Supplementary Note: Sequential changes to a minibinder against a MIP18 family-like domain protein

The target was a MIP18 family-like domain-containing protein from Bacteroidota, and the sequence shown may be one domain of it. Proteins of this family are best known for links to iron-sulfur cluster assembly. All structures and binding effects described here were computed, and none was measured in the laboratory.

Target sequence: MIISLTEPYSNEKLKAQQALYNVIDPELFVNVVDLGLIYEIAFGDDDSISVTMTLSTPHCPMGEAITNGVKNALEMTFPGKKADINLTFDPPWSFEMLTEEGRAQLGV

Starting binder, a 79-residue minibinder: NNNSKEEEEKEVEEFIKELEEFIEEVKKEVKDEELIDRAEFYLEIIKMARELGLNVRKLLKKLKKKFMFLKIEFEKQLQ

The two are predicted to dock like this:
Amino acid sequence: MIISLTEPYSNEKLKAQQALYNVIDPELFVNVVDLGLIYEIAFGDDDSISVTMTLSTPHCPMGEAITNGVKNALEMTFPGKKADINLTFDPPWSFEMLTEEGRAQLGV
Amino acid sequence: NNNSKEEEEKEVEEFIKELEEFIEEVKKEVKDEELIDRAEFYLEIIKMARELGLNVRKLLKKLKKKFMFLKIEFEKQLQ
Repeated sequence: MIISLTEPYSNEKLKAQQALYNVIDPELFVNVVDLGLIYEIAFGDDDSISVTMTLSTPHCPMGEAITNGVKNALEMTFPGKKADINLTFDPPWSFEMLTEEGRAQLGV
Repeated sequence: NNNSKEEEEKEVEEFIKELEEFIEEVKKEVKDEELIDRAEFYLEIIKMARELGLNVRKLLKKLKKKFMFLKIEFEKQLQ
């Protein structure tokens, strides 16, 4: 995910992305940002955070752990805000979504 | 080196076969859906990487380690 410094809530989005580097996929042992799982982070005027994200497969057995980890990391970073996870598989995840660091850590 | 690539492809095929056999054994013995789901996840990941033609030596090593712990968990349930 790329964040423009001129878009609305850019500072919050950058802080959110930094926090999500601490959320690890427990099977692949790579953080969700470097896996390319985070498609969008949106901040609302109603103290809401909306995260559009995916999983490496539609049937990922650790899906709830990953999405709960994202929710918890954001709510810890932004006390008083509520994070909602919008899970999607359109587009489906692929190895091409990995960052260079994610590729190195996963070994592909 | 064609021999090195052929060896990798054989290792991947053997790993796939081992995962498939493990899944069937778990279904038969204990019917633990979590063990089955995790093994199927490893199967999906390695098959996807193979289909894309990626270099999978390090990924395969990591997945084999994960599978080793899964087999240990299965053996605990048999006791």

The site on the target combined loop residues (Pro26 to Phe29, Ser56 to Met62, Trp93, Ser94, Gly107 and Val108) with helical residues (Phe95 and Ala104 to Leu106). Much of it was nonpolar, with Glu27 adding negative charge and Thr57 and His59 adding polar groups. In the starting model, binder helix 2 supplied Arg38, Phe41, Tyr42, Glu44, Ile45, Met48, Ala49 and Leu52. Leu54 followed in a loop, and helix 3 supplied Lys58, Leu59, Lys62 and Lys66. Each candidate below was compared with the parent sequence, meaning the best design up to that point.

1. The first candidate carried Glu44Asp/Ile45Val/Leu54Tyr, and it was a poorer predicted binder than the parent sequence, which was kept. On helix 2, Asp44 still met target Thr57 and gained a hydrogen bond to target His59, while Val45 lost most of the contact Ile45 had made with Thr57. In the loop, Tyr54 stayed against target Phe95 and Val108 and added Arg103. The smaller Val45 may have contributed, but the three changes were not separated.

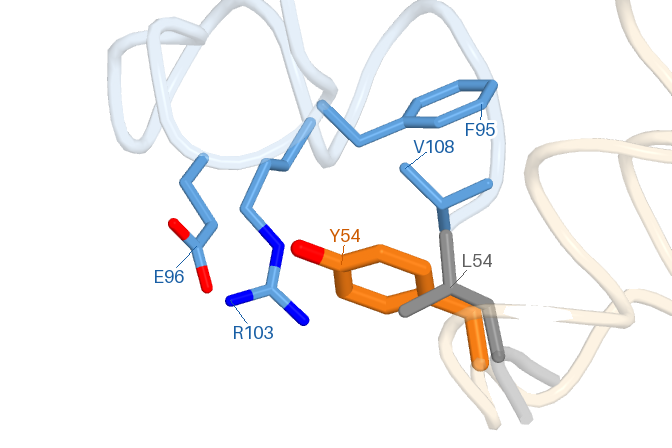
Close-up of Leu54Tyr with target residues Phe95, Glu96, Arg103 and Val108; the old side chain is gray, the new one orange and the target blue. These views use one predicted model apiece and draw its polar contacts as dashes; the text counts only contacts that most of the models share.

2. The next candidate changed helix 2 by Arg38Leu alone. The predicted effect was positive, and Leu38 entered the parent sequence. Arg38 had formed a salt bridge with target Glu27 and lain against target Pro61; Leu38 gave up the charge pairing but touched both residues. Nonpolar contact with Pro61 probably made up for the lost salt bridge.

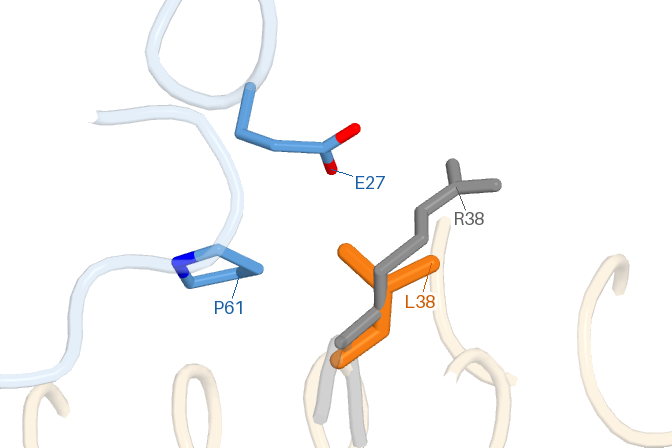
Close-up of Arg38Leu with target residues Glu27 and Pro61.

3. Ile45Ser, a single change on helix 2, gave a far poorer predicted binder, and the parent sequence stood. Ile45 had made only light contact with target Ser56, Thr57 and Phe95, yet with Ser45 the model no longer placed the residue reliably on the target. Serine is smaller and more polar, so lost nonpolar bulk is a likely cause.

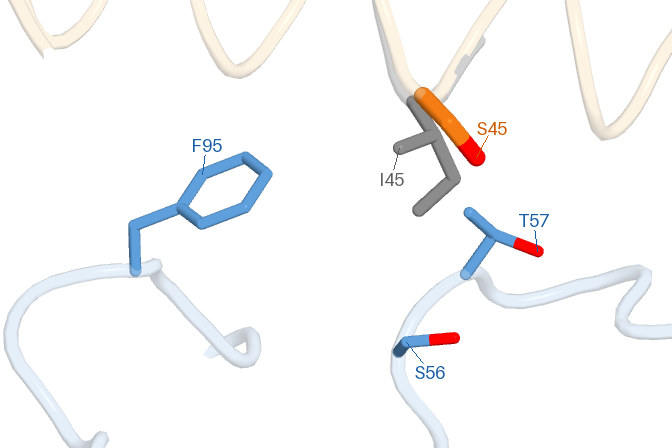
Close-up of Ile45Ser, laid onto the earlier design's pose, with target residues Ser56, Thr57 and Phe95.

4. The candidate with Leu52Trp/Leu59Met/Lys66Phe had a strongly negative predicted effect and was not carried forward. Trp52 on helix 2 extended from target Phe95 to Ser94 and Glu96, and Met59 on helix 3 kept the contacts of Leu59 and added Gly107. Phe66, also on helix 3, kept target Phe29 but lost the salt bridge and backbone hydrogen bond that Lys66 had made to target Glu27. Losing that positive charge may have hurt, though the changes came together.

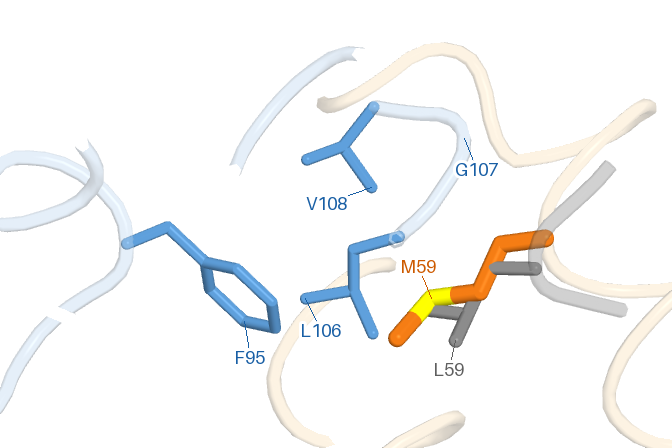
Close-up of Leu59Met with target residues Phe95, Leu106, Gly107 and Val108.

5. Ile45Ala was tested alone on helix 2. It was a much poorer predicted binder, so the parent sequence was retained. As with serine, the light contacts of Ile45 with target Ser56, Thr57 and Phe95 gave way to an unreliable placement. Alanine is nonpolar but small, which suggests that side-chain size mattered here, not polarity alone.

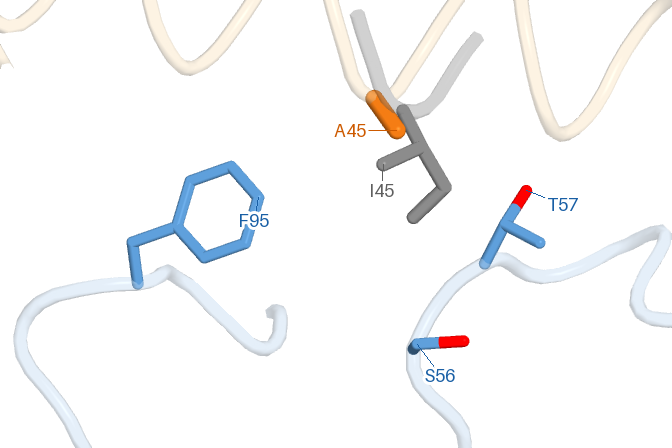
Close-up of Ile45Ala with target residues Ser56, Thr57 and Phe95.

6. Val56Thr altered a loop residue of the binder. The predicted effect was negative, and the change was dropped. Neither Val56 nor Thr56 held a steady contact with the target, so the interface does not explain the result.

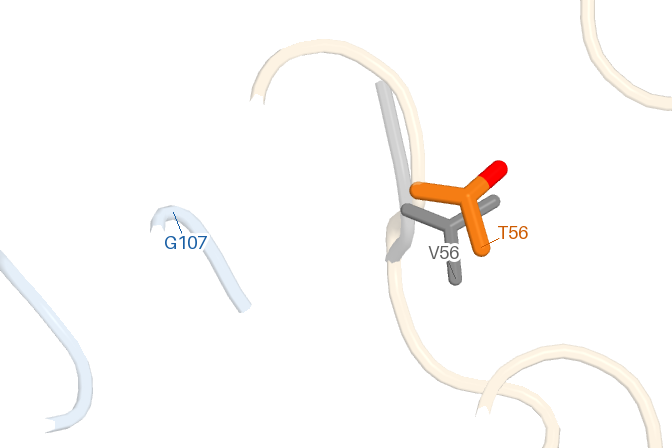
Close-up of Val56Thr with target residue Gly107.

7. Phe41Val/Leu54Met joined a helix 2 change to a loop change, and the result was a far poorer predicted binder; the parent sequence did not move. Phe41 had covered target Glu27, Leu28, Thr57, Cys60 and Pro61, and Leu54 had met Phe95 and Val108. Neither new residue was placed with confidence. Valine offers much less surface than phenylalanine, a plausible contributor, but the share of each change is unknown.

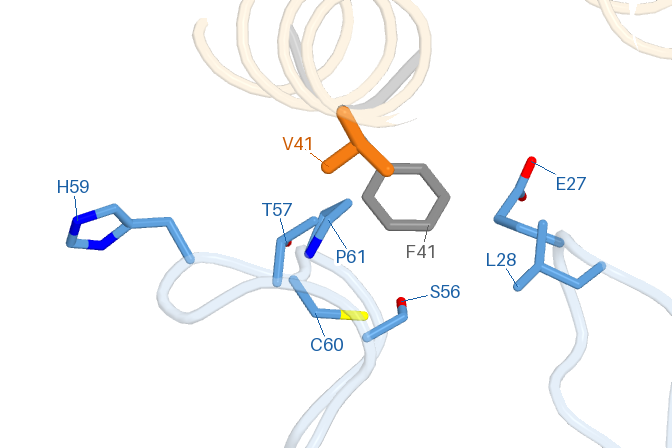
Close-up of Phe41Val, laid onto the earlier design's pose, with target residues Glu27, Leu28, Ser56, Thr57, His59, Cys60 and Pro61.

8. Three helix 2 positions changed in Phe41Arg/Ile45Glu/Ala49Met. The candidate's predicted effect was strongly negative, and it was set aside. The broad contact of Phe41, the lighter one of Ile45 and that of Ala49 with target Phe95 were all replaced by uncertain placements. Putting two charged side chains where nonpolar ones had been was probably unfavorable, although no single change can be blamed.

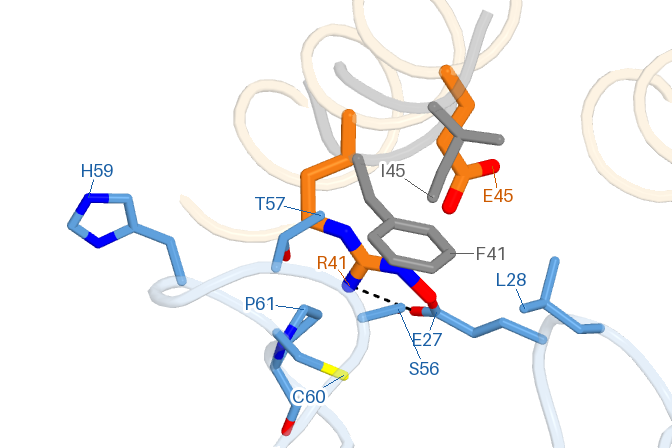
Close-up of Phe41Arg and Ile45Glu with target residues Glu27, Leu28, Ser56, Thr57, His59, Cys60 and Pro61.

9. Phe41Pro stood alone on helix 2 and made a far poorer predicted binder, leaving the parent sequence as it was. The contacts of Phe41 with target Glu27, Leu28, Thr57, Cys60 and Pro61 had no dependable counterpart in the new model. Proline lacks the aromatic ring and tends to disrupt helices, so either effect could be responsible.

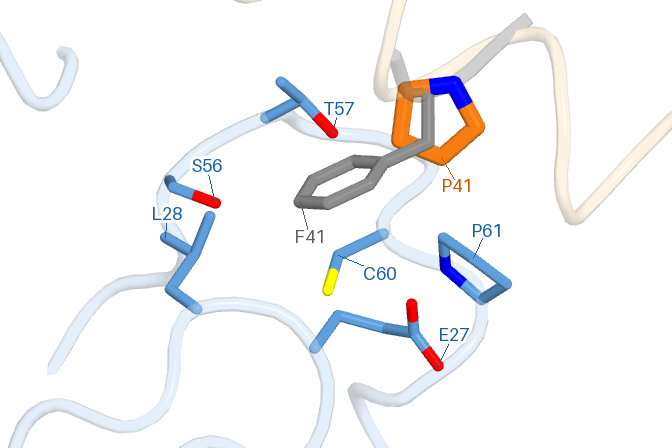
Close-up of Phe41Pro, laid onto the earlier design's pose, with target residues Glu27, Leu28, Ser56, Thr57, Cys60 and Pro61.

10. Leu38Tyr/Lys62Arg changed helix 2 and helix 3 together. The predicted effect was roughly neutral, and the parent sequence was kept. Tyr38 stayed on target Glu27 and Pro61 and added Met62. Arg62 kept the side-chain hydrogen bond to the backbone of target Gln105 and gained another to that of Leu28. Elsewhere, binder Leu59 lost contact with target Leu106, which may have offset these gains.

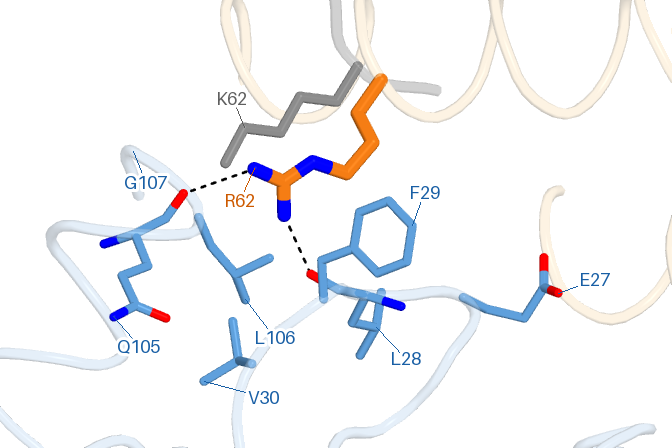
Close-up of Lys62Arg with target residues Glu27, Leu28, Phe29, Val30, Gln105, Leu106 and Gly107.

11. With Ala49Ile as its only change, the next candidate was a far poorer predicted binder and did not replace the parent sequence. Both Ala49 and Ile49, on helix 2, sat against target Phe95, but binder Leu59 lost its contact with target Leu106. The bulkier isoleucine may have crowded the interface.

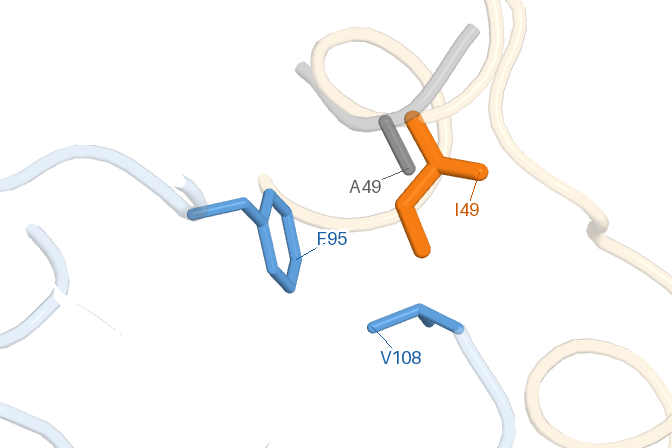
Close-up of Ala49Ile with target residues Phe95 and Val108.

12. Leu38Tyr/Glu40Tyr/Phe41His changed three helix 2 residues. This candidate was a better predicted binder and became the parent sequence. Tyr38 kept target Glu27 and Pro61, and Tyr40 made a new contact with His59, where Glu40 had no steady one. His41 gave up Leu28 but reached His59 and hydrogen-bonded to Thr57. Side-chain hydrogen bonds from Lys62 and Lys66 to the target backbone were lost. The added aromatic and polar contacts probably outweighed this, but their separate shares are unknown.

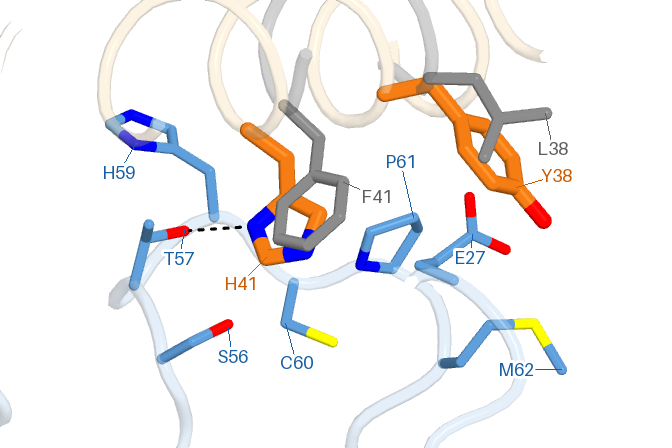
Close-up of Phe41His and Leu38Tyr with target residues Glu27, Ser56, Thr57, His59, Cys60, Pro61 and Met62.

13. Tyr42Trp/Lys58Gly/Leu59Asp altered one position on helix 2 and two on helix 3. The predicted effect was strongly negative, and none of the changes was kept. Tyr42 had hydrogen-bonded to target Glu27, Lys58 to the backbone of Gln105, and Leu59 had rested on Phe95 and Val108; all three new residues were placed unreliably. A charged aspartate suits nonpolar neighbors poorly, which may be part of the reason.

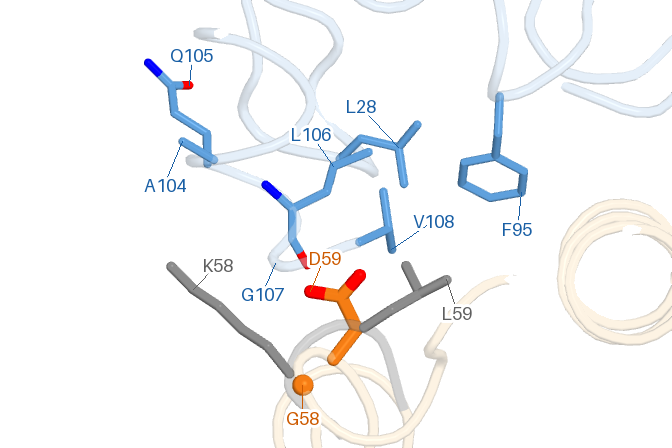
Close-up of Leu59Asp and Lys58Gly, laid onto the earlier design's pose, with target residues Leu28, Phe95, Ala104, Gln105, Leu106, Gly107 and Val108.

14. Ile45Met/Leu52Ser/Lys58Trp gave a poorer predicted binder, and the parent sequence remained in place. Met45 exchanged target Thr57 and Phe95 for Leu28, and Ser52 only grazed Phe95, which Leu52 had met fully. On helix 3, Trp58 kept Leu106 but lost Gly107 and the hydrogen bond to the backbone of Gln105. Small, polar Ser52 was probably a weak partner for Phe95, though the changes were not isolated.

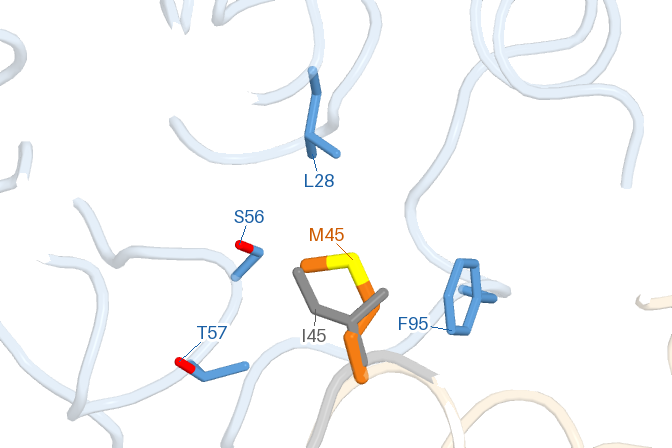
Close-up of Ile45Met with target residues Leu28, Ser56, Thr57 and Phe95.

15. Asn55Gln, a single loop change, left predicted binding about level, and the parent sequence was not updated. Both side chains only skimmed target Gly107 and Val108. They carry the same amide group, which fits the small effect.

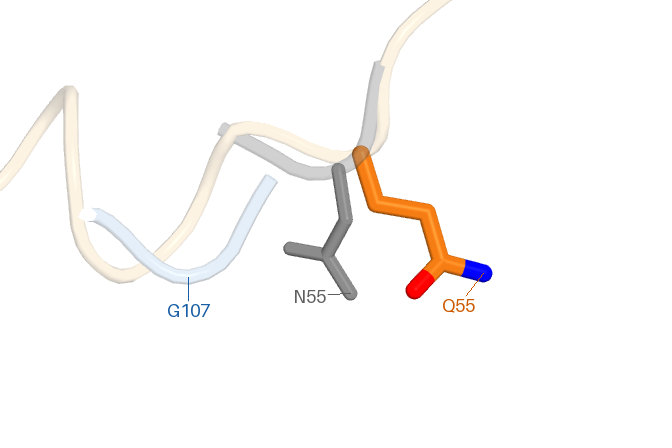
Close-up of Asn55Gln with target residue Gly107.

16. Lys62Arg/Leu63Phe modified neighboring residues on helix 3. The predicted effect was positive, and both changes passed into the parent sequence. Lys62 had made slight contact with target Leu28, Phe29 and Leu106; Arg62 lay against Phe29 and hydrogen-bonded to the backbone of Leu28. Phe63 met Leu28, where Leu63 had no steady contact. The larger nonpolar Phe63 may have helped, but the pair was not separated.

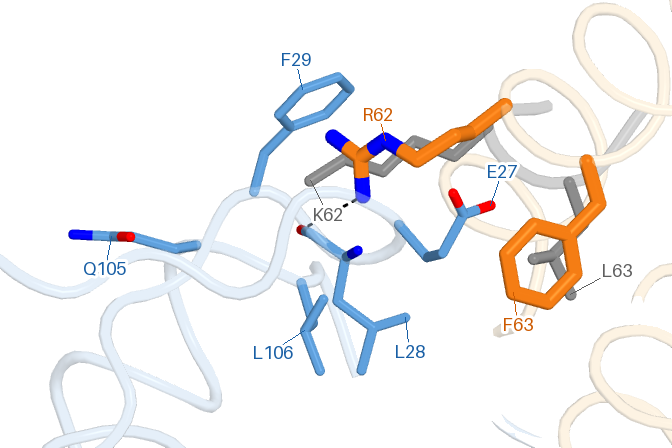
Close-up of Lys62Arg and Leu63Phe with target residues Glu27, Leu28, Phe29, Gln105 and Leu106.

17. Ile45Tyr/Asn55Ser produced a far poorer predicted binder, and the parent sequence was kept. Tyr45 actually touched more of the target, adding Leu28, Ser56 and Trp93 to Thr57 and Phe95, with a hydrogen bond to Ser56. Ser55 skimmed Gly107 and Val108 as Asn55 had. Meanwhile, binder Lys58 lost its contacts with target Gln105 and Leu106. Tyrosine may have been too large for this position, but the paired change leaves that open.

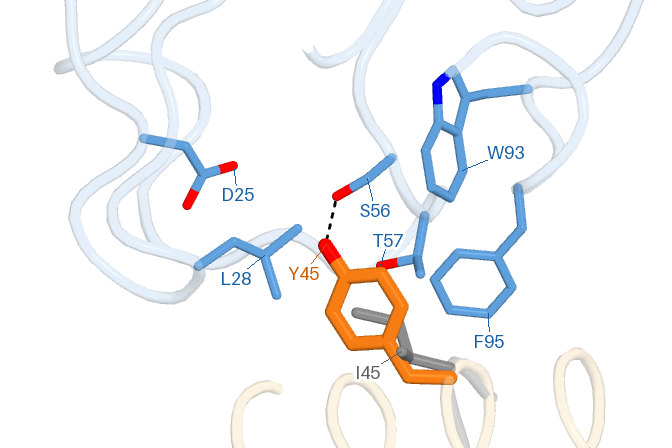
Close-up of Ile45Tyr with target residues Asp25, Leu28, Ser56, Thr57, Trp93 and Phe95.

18. Asn3Met/Ile23Val changed two helix 1 residues with almost no predicted effect, and the parent sequence was unaltered. Neither position held steady contact with the target before or after, which fits the neutral result.

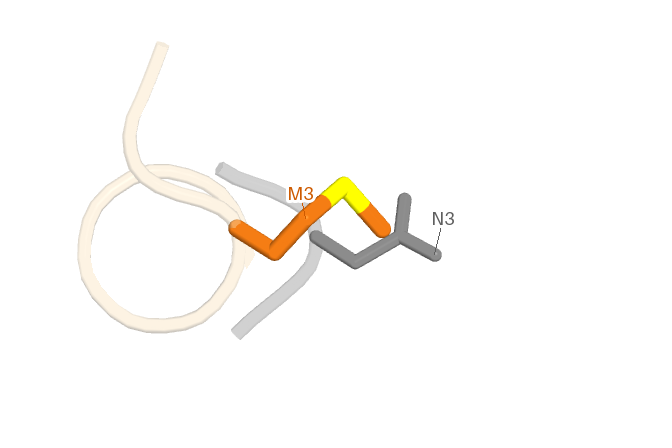
Close-up of Asn3Met, with no target residue close enough to be drawn.

19. Asp37Asn/Lys76Arg came out about equal to the parent sequence and was not adopted. Residue 37 on helix 2 only skimmed target His59 in either form, and residue 76 on helix 3 had no steady contact. Little at the interface changed, in keeping with the outcome.

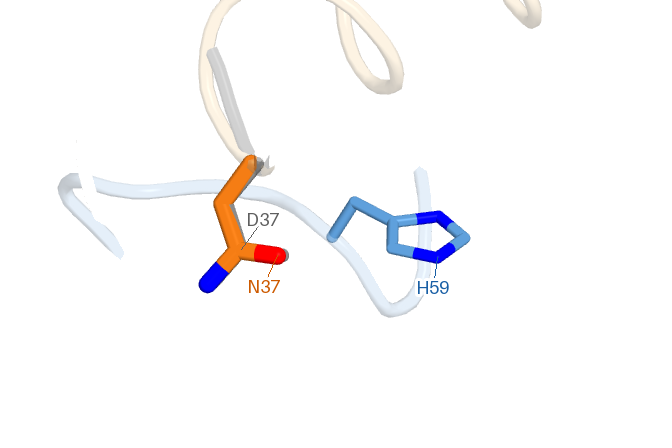
Close-up of Asp37Asn with target residue His59.

The best design overall was therefore candidate 16, a far better predicted binder than the starting design. It differed from the start by Arg38Tyr/Glu40Tyr/Phe41His/Lys62Arg/Leu63Phe.

Final binder: NNNSKEEEEKEVEEFIKELEEFIEEVKKEVKDEELIDYAYHYLEIIKMARELGLNVRKLLKRFKKKFMFLKIEFEKQLQ

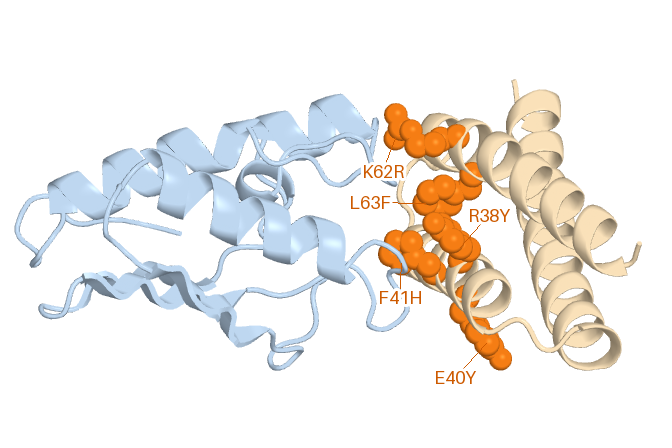
The whole final complex, with the target pale blue, the binder pale orange and the side chains that differ from the start as orange spheres.

Taken together, the predictions favored a binder that covered the target's nonpolar surface with side chains of fitted size and placed polar groups at its edges. Binder position 45 was the most demanding. Isoleucine was the best residue tried there: serine and alanine alone were far poorer, and valine, methionine, glutamate and tyrosine all appeared in poorer combinations. Position 49, facing target Phe95, favored small alanine over isoleucine. Position 41 favored an aromatic residue, phenylalanine or histidine, over proline; valine and arginine also fared badly, but only alongside other changes.

At position 38, leucine improved on arginine, and tyrosine was compatible with good predicted binding. Tyr40 beside target His59, and Arg62 with Phe63 near Leu28 and Phe29, came in through grouped changes, so their individual value is unproven. Leucine at 52, 54 and 59, Tyr42, and lysine at 58 and 66 were best left alone, since every combination replacing them was poorer, though none was tested singly. Val56 also merited keeping, for reasons the contacts did not show. Changes at 3, 23, 37, 55 (to glutamine) and 76 had little predicted effect. The main things to avoid were shrinking or enlarging residue 45, adding bulk at 49, and placing proline at 41.